The target is a Schlafen AlbA-2 domain-containing protein from Algoriphagus, possibly a single domain of it.

Target sequence: MYSEKIIQEFVNKLIKEKEGKCLDFKQKITSKSKIAKTISALANTEGGYLVIGISDQKKIIGIDPDEEAFMIESANEEYCTPKASIYMEEVKFLDKVESENPVLIEKTILLVKIEKSILEKIYCKQPNGELKAFHRVNDKTLAY

Starting nanobody sequence: EVQLVESGGGLVQAGGSLRLSCVASGITFRDYANAWYRQPPGNERDWVATIDEEEIEYADSVKGRFTVSRDNAKNTLYLQMNSLEPEDTATYYCWDDYRSIWGQGTLVTVSS

Here is the predicted structure of the unmutated complex.
């Protein structure tokens, strides 16, 4: 288990990077079928990271880590065939709220590591019942 | 405890329109995906449309004729069906992604 500070520093480094073949940022997971495409694409390309709780402006906005982990696990379980190899870690940050009484609030993000799938492609069940595999091209998730 | 209840089905002439509603109780529609499916008599359940935040997708067979929308204040999902065809005859079901649950369905019959 990495120290909290080491993981925080790693996430801060990732936030400074652009999205690409191995890195994707999300504010919140709203659709199991959509995030399953991202899981498939990262696994089918080179593996990588999905960071949840980051705004479009690269700010740590925080999320409910249990809710987001449930969505990721469910997406993998229900939509990916075969299931991708996924590891998740909650990462906590302190944010200072300016006011008459300055307060530190704790914001949590979810760091999702998706391992490269070497032996076979990860397919996703589409709403119409089809199975499609996805890959990353730069920062985009595209069907093969 | 948790329920999705569809309404608005009925008998309509080909070329006509209907608006289906799905009201959620015991849960709130929020930023999670919701969908409409339909089951034609004697056939499997087919996907119709999905709404997720600003992203909306339709099955090819209904694209341009059906519109899905959601009113979070009323906790209601809608399906506006225009230019109805006899092939649209089916029981229409509401689906919630977060809880993976279905409604009881509402029957739509399109006569020629």
């Amino acid at each position: 288990m990495y120290s909290e500070k080491i993981i925080q520093e790693f996430v801060n480094k990732l936030i400074k990077e652009k999205e690409g073949k191995c890195l994707d940022f999300k504010q919140k997971i709203t659709s199991k079928s959509k995030i399953a495409k991202t899981i498939s694409a990262l696994a089918n390309t080179e593996g990588g990271y999905l960071v949840i709780g980051i705004s479009d402006q690269k700010k740590i906005i925080g999320i409910d880590p249990d809710e987001e982990a449930f969505m990721i696990e469910s997406a993998n379980e229900e939509y990916c065939t075969p299931k991708a190899s996924i590891y998740m870690e909650e990462v906590k940050f302190l944010d200072k709220v300016e006011s008459e009484n300055p307060v530190l609030i704790e914001k949590t993000i979810l760091l999702v590591k998706i391992e490269k799938s070497i032996l076979e492609k990860i397919y996703c069940k589409q709403p119409n019942g089809e199975l499609k595999a996805f890959h990353r091209v730069n920062d985009k998730t595209l069907a093969y | 405890e948790v329920q999705l209840v569809e309404s608005g089905g009925g008998l309509v002439q080909a070329g006509g329109s209907l608006r289906l509603s799905c009201v959620a109780s015991g849960i709130t529609f929020r930023d999670y995906a919701n969908a409409w499916y339909r089951q034609p008599p004697g056939n499997e359940r087919d996907w119709v449309a999905t709404i997720d935040e600003e992203e909306i997708e339709y099955a090819d067979s209904v694209k341009g004729r059906f519109t899905v929308s959601r009113d979070n204040a009323k906790n209601t999902l809608y399906l506006q069906m225009n230019s109805l065809e006899p092939e649209d005859t089916a029981t229409y079901y509401c689906w919630d992604d977060y809880r993976s649950i279905w409604g009881q369905g509402t029957l739509v019959t399109v006569s020629s």

The target's site combines loop residues (Ile29 to Ser31, Pro127, Asn128) with helical ones (Lys32 to Lys34, Glu67, Phe70, Met71, Glu78, Tyr79). Numbering is sequential along each chain and follows no antibody scheme. All structures and binding effects here are computed, not measured. Each mutant is built on and compared with the baseline, the best design so far.

## Mutant 1: Y32A and A33E

In the binder's CDR1 loop, Tyr32 hydrogen-bonds to target Lys28 and Glu67 and lies against Thr30 and Met71. Binder Ala33 pairs backbones with target Thr30 and touches Ser31.

What these substitutions do is reduce predicted binding. Glu33 adds a hydrogen bond to target Ser31, and binder Asp31 gains a salt bridge to target Lys28, but Ala32 only grazes Thr30. The lost ring probably outweighs the gains.

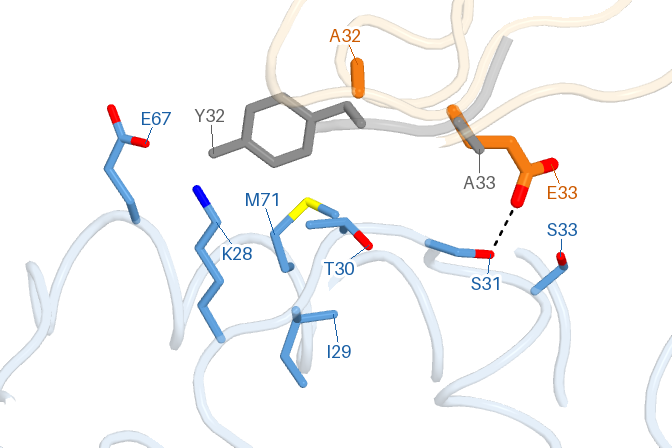
Y32A and A33E near target Thr30, Ser31, Glu67 and Met71, with old side chains gray, new ones orange and target residues blue. Here and below, any dashes link polar atoms that lie close in one sampled model; a bond that most other predictions lack is treated as absent in the text.

## Mutant 2: D31S and D52R

Binder Asp31 brushes target Thr30, while Asp52, in CDR2, forms a salt bridge with target Lys34.

This pair weakens modelled binding. The new serine remains peripheral, and Arg52 trades the bridge for packing and a hydrogen bond with target Ser31. A positive charge near Lys34 is a plausible cost.

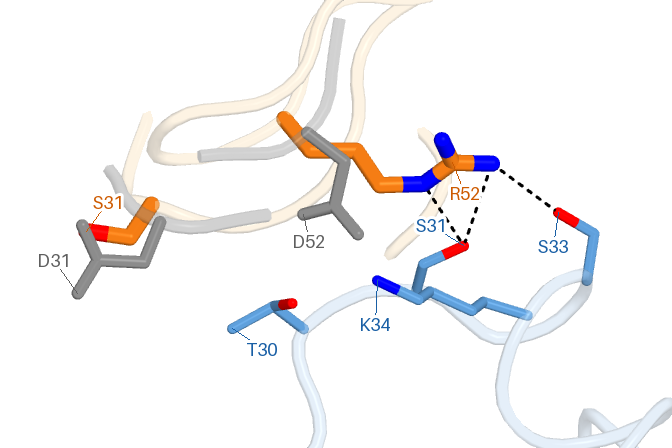
D31S and D52R near target Thr30, Ser31 and Lys34.

## Mutant 3: D97E

Binder Asp97, in CDR3, rests against target Lys32 and makes backbone-mediated hydrogen bonds with it.

The predicted effect on affinity is beneficial, and D97E enters the baseline. Glu97 keeps those contacts, packs against target Ser31 and hydrogen-bonds to Ser33 and Tyr79, although binder Ser100 loses its bond to Lys32. The extra methylene apparently brings more partners within the carboxylate's reach.

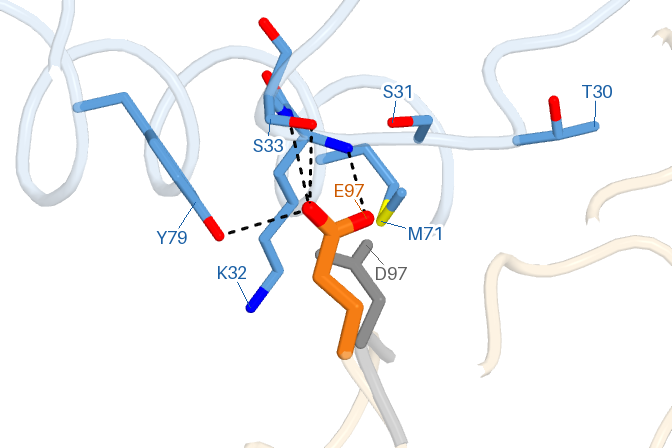
D97E near target Ser31, Lys32, Ser33 and Tyr79.

## Mutant 4: Y32H and S100D

Binder Tyr32 contacts target Lys28, Thr30 and Met71 and hydrogen-bonds to Glu67. Binder Ser100, in CDR3, skims target Lys32 and Glu78.

With both substitutions in place, predicted binding falls sharply. No reliable pose emerges, so contacts cannot explain the loss. Asp100 might repel target Glu78, but either change could be responsible.

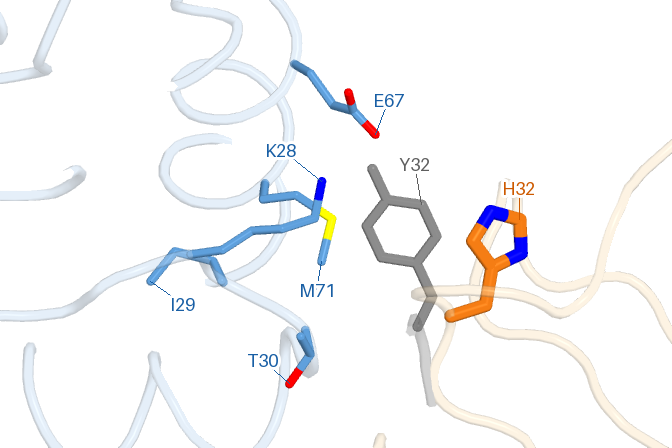
Y32H, overlaid on the baseline pose, near target Thr30, Glu67 and Met71.

## Mutant 5: D31K and I56T

Binder Asp31 lies at the fringe of target Lys28 and Thr30. Binder Ile56, in CDR2, has no lasting target contact.

The computed result is an improvement, and both substitutions join the baseline. Lys31 packs against target Thr30 and forms a salt bridge with Glu68, while Thr56 stays clear. Binder Asp52 gains contact with Thr30 and binder Glu53 bridges to Lys28, though Glu97 loses a bond to Ser33. The charge reversal is the likelier contributor, but it is not tested alone.

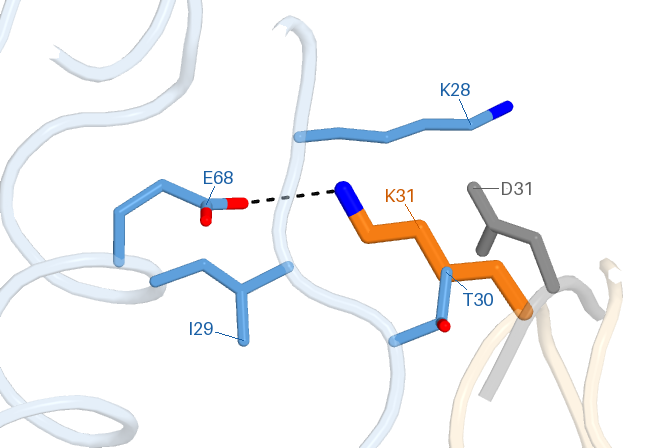
D31K near target Lys28, Thr30 and Glu68.

## Mutant 6: Y32F and D52Y

Binder Tyr32 lies against target Thr30 and Met71 and hydrogen-bonds to Glu67. Binder Asp52 packs against and hydrogen-bonds to target Thr30, and bridges to Lys34.

For this mutant, predicted affinity holds roughly steady, and the baseline stays. Phe32 retains the packing without the hydrogen bond, and Tyr52 leans on target Ser31 and Lys34. Binder Glu54 loses its own Lys34 bridge, while Glu97 gains bonds to target Ser31 and Ser33. These gains may offset the lost polar contacts.

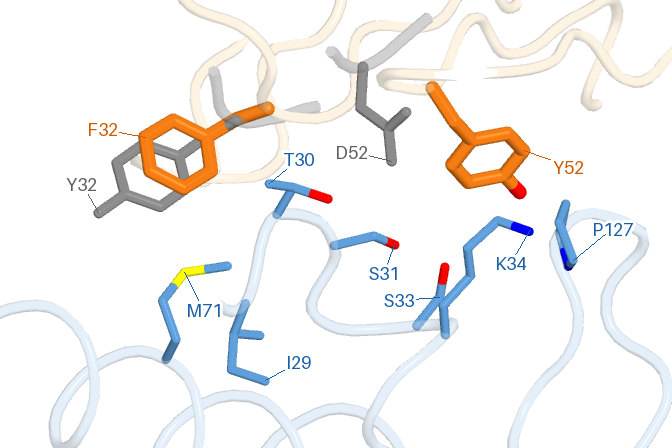
Y32F and D52Y near target Thr30, Ser31, Lys34 and Met71.

## Mutant 7: E97D and Y98F

Binder Glu97 engages target Ser31 to Ser33 and Tyr79. Its neighbour Tyr98 covers target Phe70 and Met71, and its backbone bonds to Lys32.

These substitutions leave predicted binding about as it was, and neither is kept. Phe98 reproduces the tyrosine's contacts, suggesting the hydroxyl is dispensable. Asp97 retreats to target Lys32, which binder Ser100 bonds to again. The contacts do not settle why undoing D97E costs so little here.

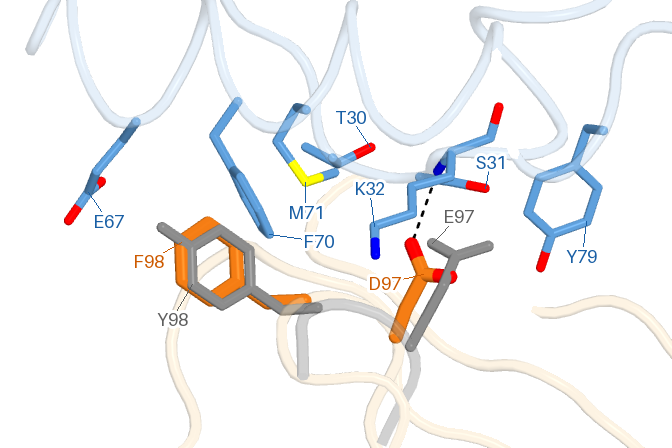
E97D and Y98F near target Lys32, Phe70, Met71 and Tyr79.

## Mutant 8: K31D and Y32A

Binder Lys31 bridges to target Glu68, and Tyr32 contacts Glu67 and Met71. Both lie against target Thr30.

This combination greatly weakens modelled binding. The complex cannot be placed with confidence, so the cause is uncertain. Removing the ring while setting a carboxylate near target Glu68 may undermine CDR1 twice over.

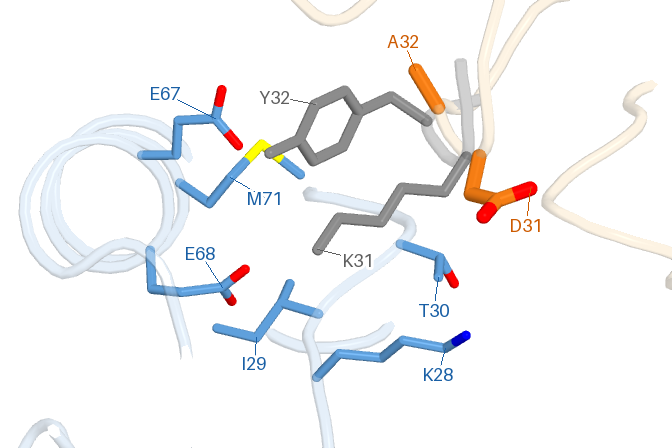
K31D and Y32A, overlaid on the baseline pose, near target Thr30, Glu67, Glu68 and Met71.

## Mutant 9: R30H and Y32Q

In the binder's CDR1, Arg30 forms a salt bridge with target Glu67. Tyr32 hydrogen-bonds to that same glutamate and packs against Thr30 and Met71.

The expected effect on affinity is strongly detrimental. His30 makes no stable contact, Gln32 only brushes target Thr30 and Glu67, and binder Lys31 loses its Glu68 bridge. CDR1 seems to lose its hold on the acidic pair, and flexible glutamine probably substitutes poorly for a ring.

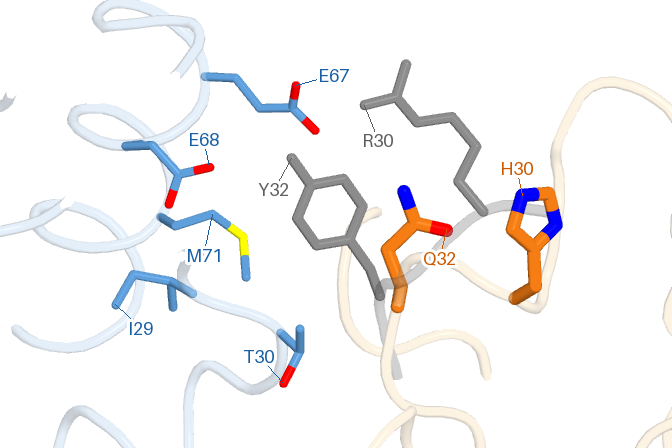
R30H and Y32Q near target Thr30, Glu67, Glu68 and Met71.

## Mutant 10: R30L and Y98S

Binder Arg30 pairs with target Glu67, while Tyr98 covers target Phe70 and Met71.

With these substitutions in place, predicted binding falls steeply. Leu30 disengages, though binder Lys31 takes over the Glu67 bridge. Ser98 keeps only the backbone bond to target Lys32, and several contacts with Thr30 disappear. Since the bridge is replaced, the uncovered hydrophobic patch is the likelier cost.

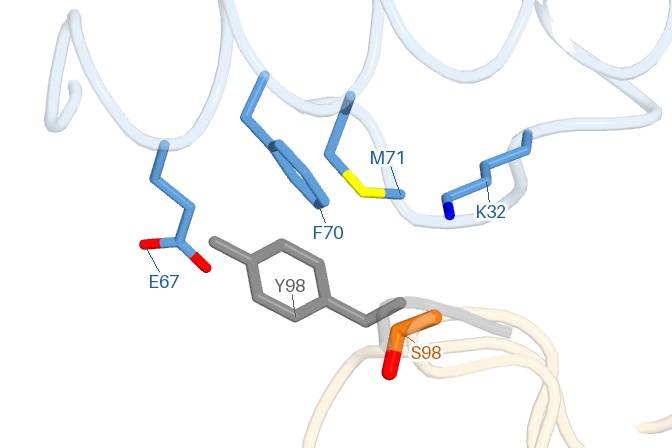
Y98S near target Lys32, Phe70 and Met71.

## Mutant 11: W95L and Y98W

In the binder's CDR3, Trp95 lightly touches target Tyr79, and Tyr98 sits on target Phe70 and Met71.

The computed result is a major setback. Without a dependable pose, the explanation is speculative: Trp98 may be too bulky for the patch, or Trp95 may be needed to support the binder's loop.

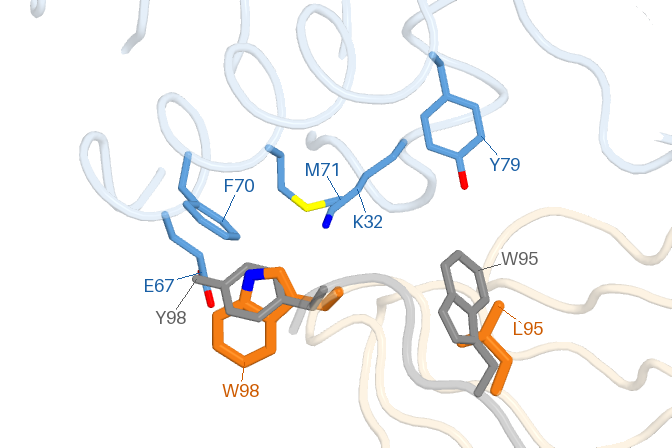
W95L and Y98W near target Phe70, Met71 and Tyr79.

## Mutant 12: Y98G

This substitution alone removes the binder side chain lying on target Phe70 and Met71.

For the Y98G mutant, predicted affinity declines severely. Gly98 scarcely meets target Lys32, losing both the packing and the backbone bond, and binder Lys31 replaces Arg30 at target Glu67. The ring appears to be an anchor, though glycine's flexibility may add to the loss.

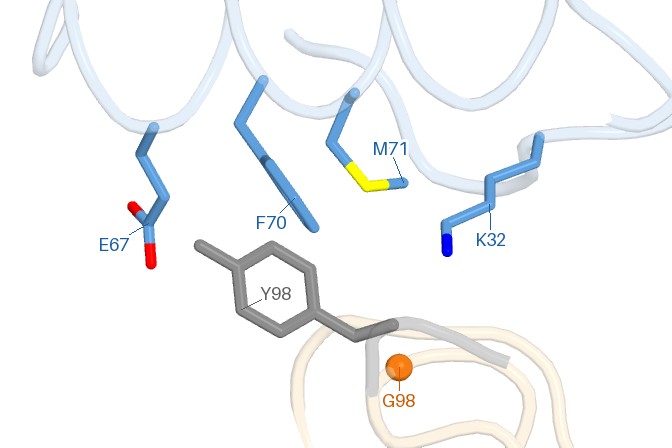
Y98G near target Lys32, Phe70 and Met71.

## Mutant 13: Y32N and E97D

Binder Tyr32 contacts target Thr30, Glu67 and Met71, while Glu97 spans target Ser31 to Ser33 and Tyr79.

What this pair does is greatly reduce predicted binding. Asn32 only skims target Thr30, and binder Lys31 loses Glu68, while Asp97 still bonds to target Lys32 and Tyr79. Because E97D is tolerated in mutant 7, suspicion falls mainly on the missing ring.

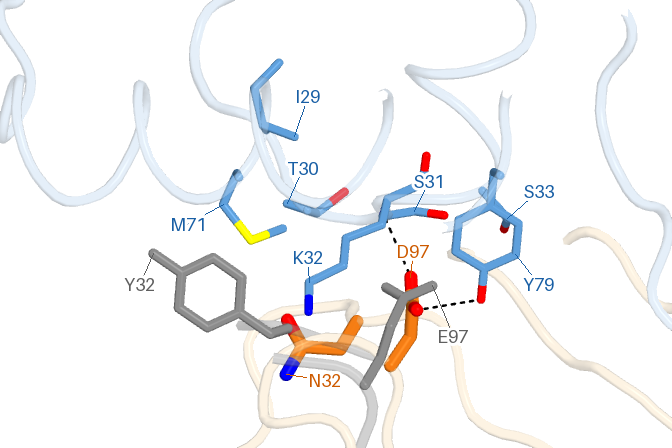
Y32N and E97D near target Thr30, Lys32, Met71 and Tyr79.

## Mutant 14: D52V

Binder Asp52 hydrogen-bonds to target Thr30 and bridges to Lys34.

D52V weakens modelled binding. Valine packs against target Thr30 and Ser31 but makes neither bond, and binder Glu53 and Glu54 lose their bridges to target Lys28 and Lys34. Like arginine, and unlike the tolerated tyrosine, it fails to engage Lys34, which may explain the difference.

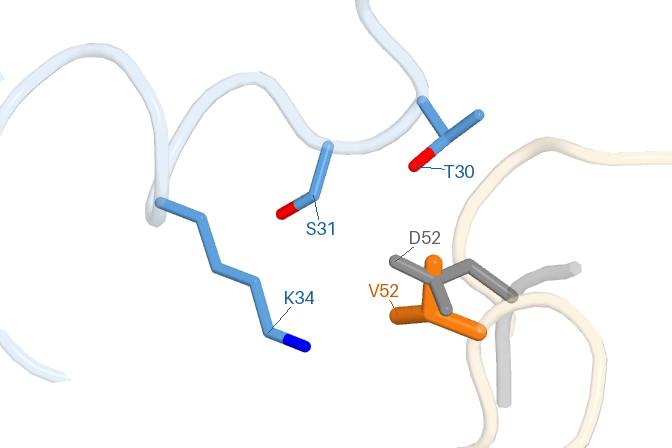
D52V near target Thr30, Ser31 and Lys34.

## Mutant 15: Y32H and E53P

Binder Tyr32 packs against target Thr30 and Met71 and hydrogen-bonds to Glu67. Binder Glu53, in CDR2, bridges to target Lys28.

The predicted effect on affinity is beneficial, and both substitutions are kept. His32 preserves the tyrosine's contacts and, like binder Tyr98, now packs against target Glu67. Binder Lys31 moves from Glu68 to Glu67, replacing Arg30. Pro53 gives up the bridge to rest on target Thr30 and may stiffen CDR2. Neither change earns sole credit, but histidine's acceptance here points to S100D or the earlier background as the problem in mutant 4.

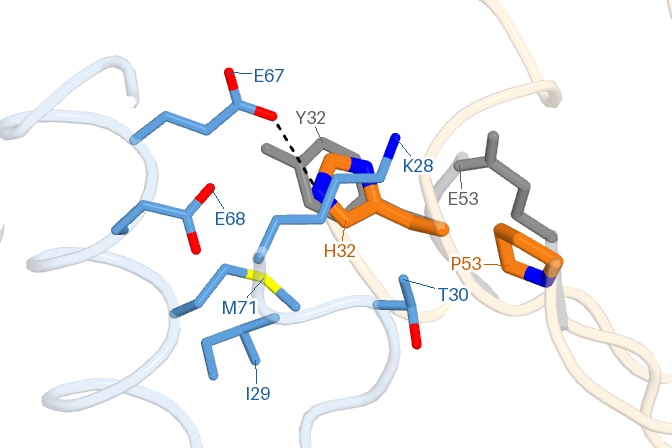
Y32H and E53P near target Lys28, Thr30, Glu67 and Met71.

## The resulting design

Mutant 15 is the best overall, carrying D31K, Y32H, E53P, I56T and D97E. It is predicted to bind far better than the starting nanobody, with a confidently modelled interface.

Final sequence: EVQLVESGGGLVQAGGSLRLSCVASGITFRKHANAWYRQPPGNERDWVATIDPEETEYADSVKGRFTVSRDNAKNTLYLQMNSLEPEDTATYYCWDEYRSIWGQGTLVTVSS

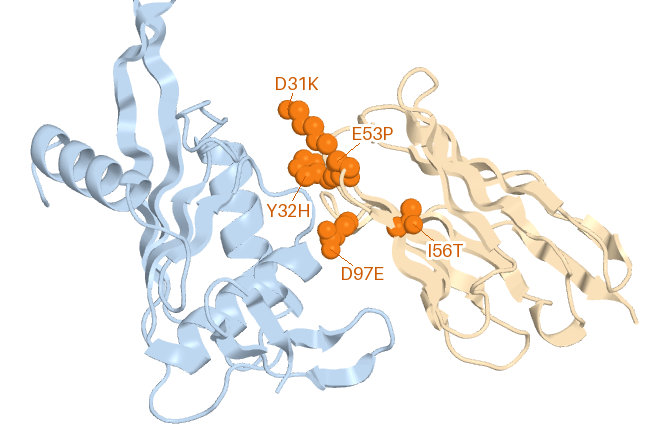
The final complex, with the target pale blue, the binder pale orange and side chains that differ from the start as orange spheres.

## What the predictions favor

The predictions favor two rings around target Met71. Binder position 98 suits tyrosine or phenylalanine, which also covers Phe70. Binder position 32 accepts tyrosine, phenylalanine or, in the final context, histidine, packed against target Thr30.

Around this core, they favor complementary charges: lysine at binder position 31 for target Glu67 or Glu68, and acids at binder positions 52, 54 and 55 for target Lys34, with tyrosine tolerated at 52. Binder position 97 suits an acid, preferably glutamate, beside target Lys32, Ser33 and Tyr79. Binder Ala33 and Pro53 meet target Thr30, and framework Trp47 rests on target Pro127.

They disfavor non-aromatic residues at binder positions 32 and 98, and valine at 52. Arg52, Asp100, Leu95, Trp98 and replacements of Arg30 in the binder also warrant caution, although each appears only alongside another substitution.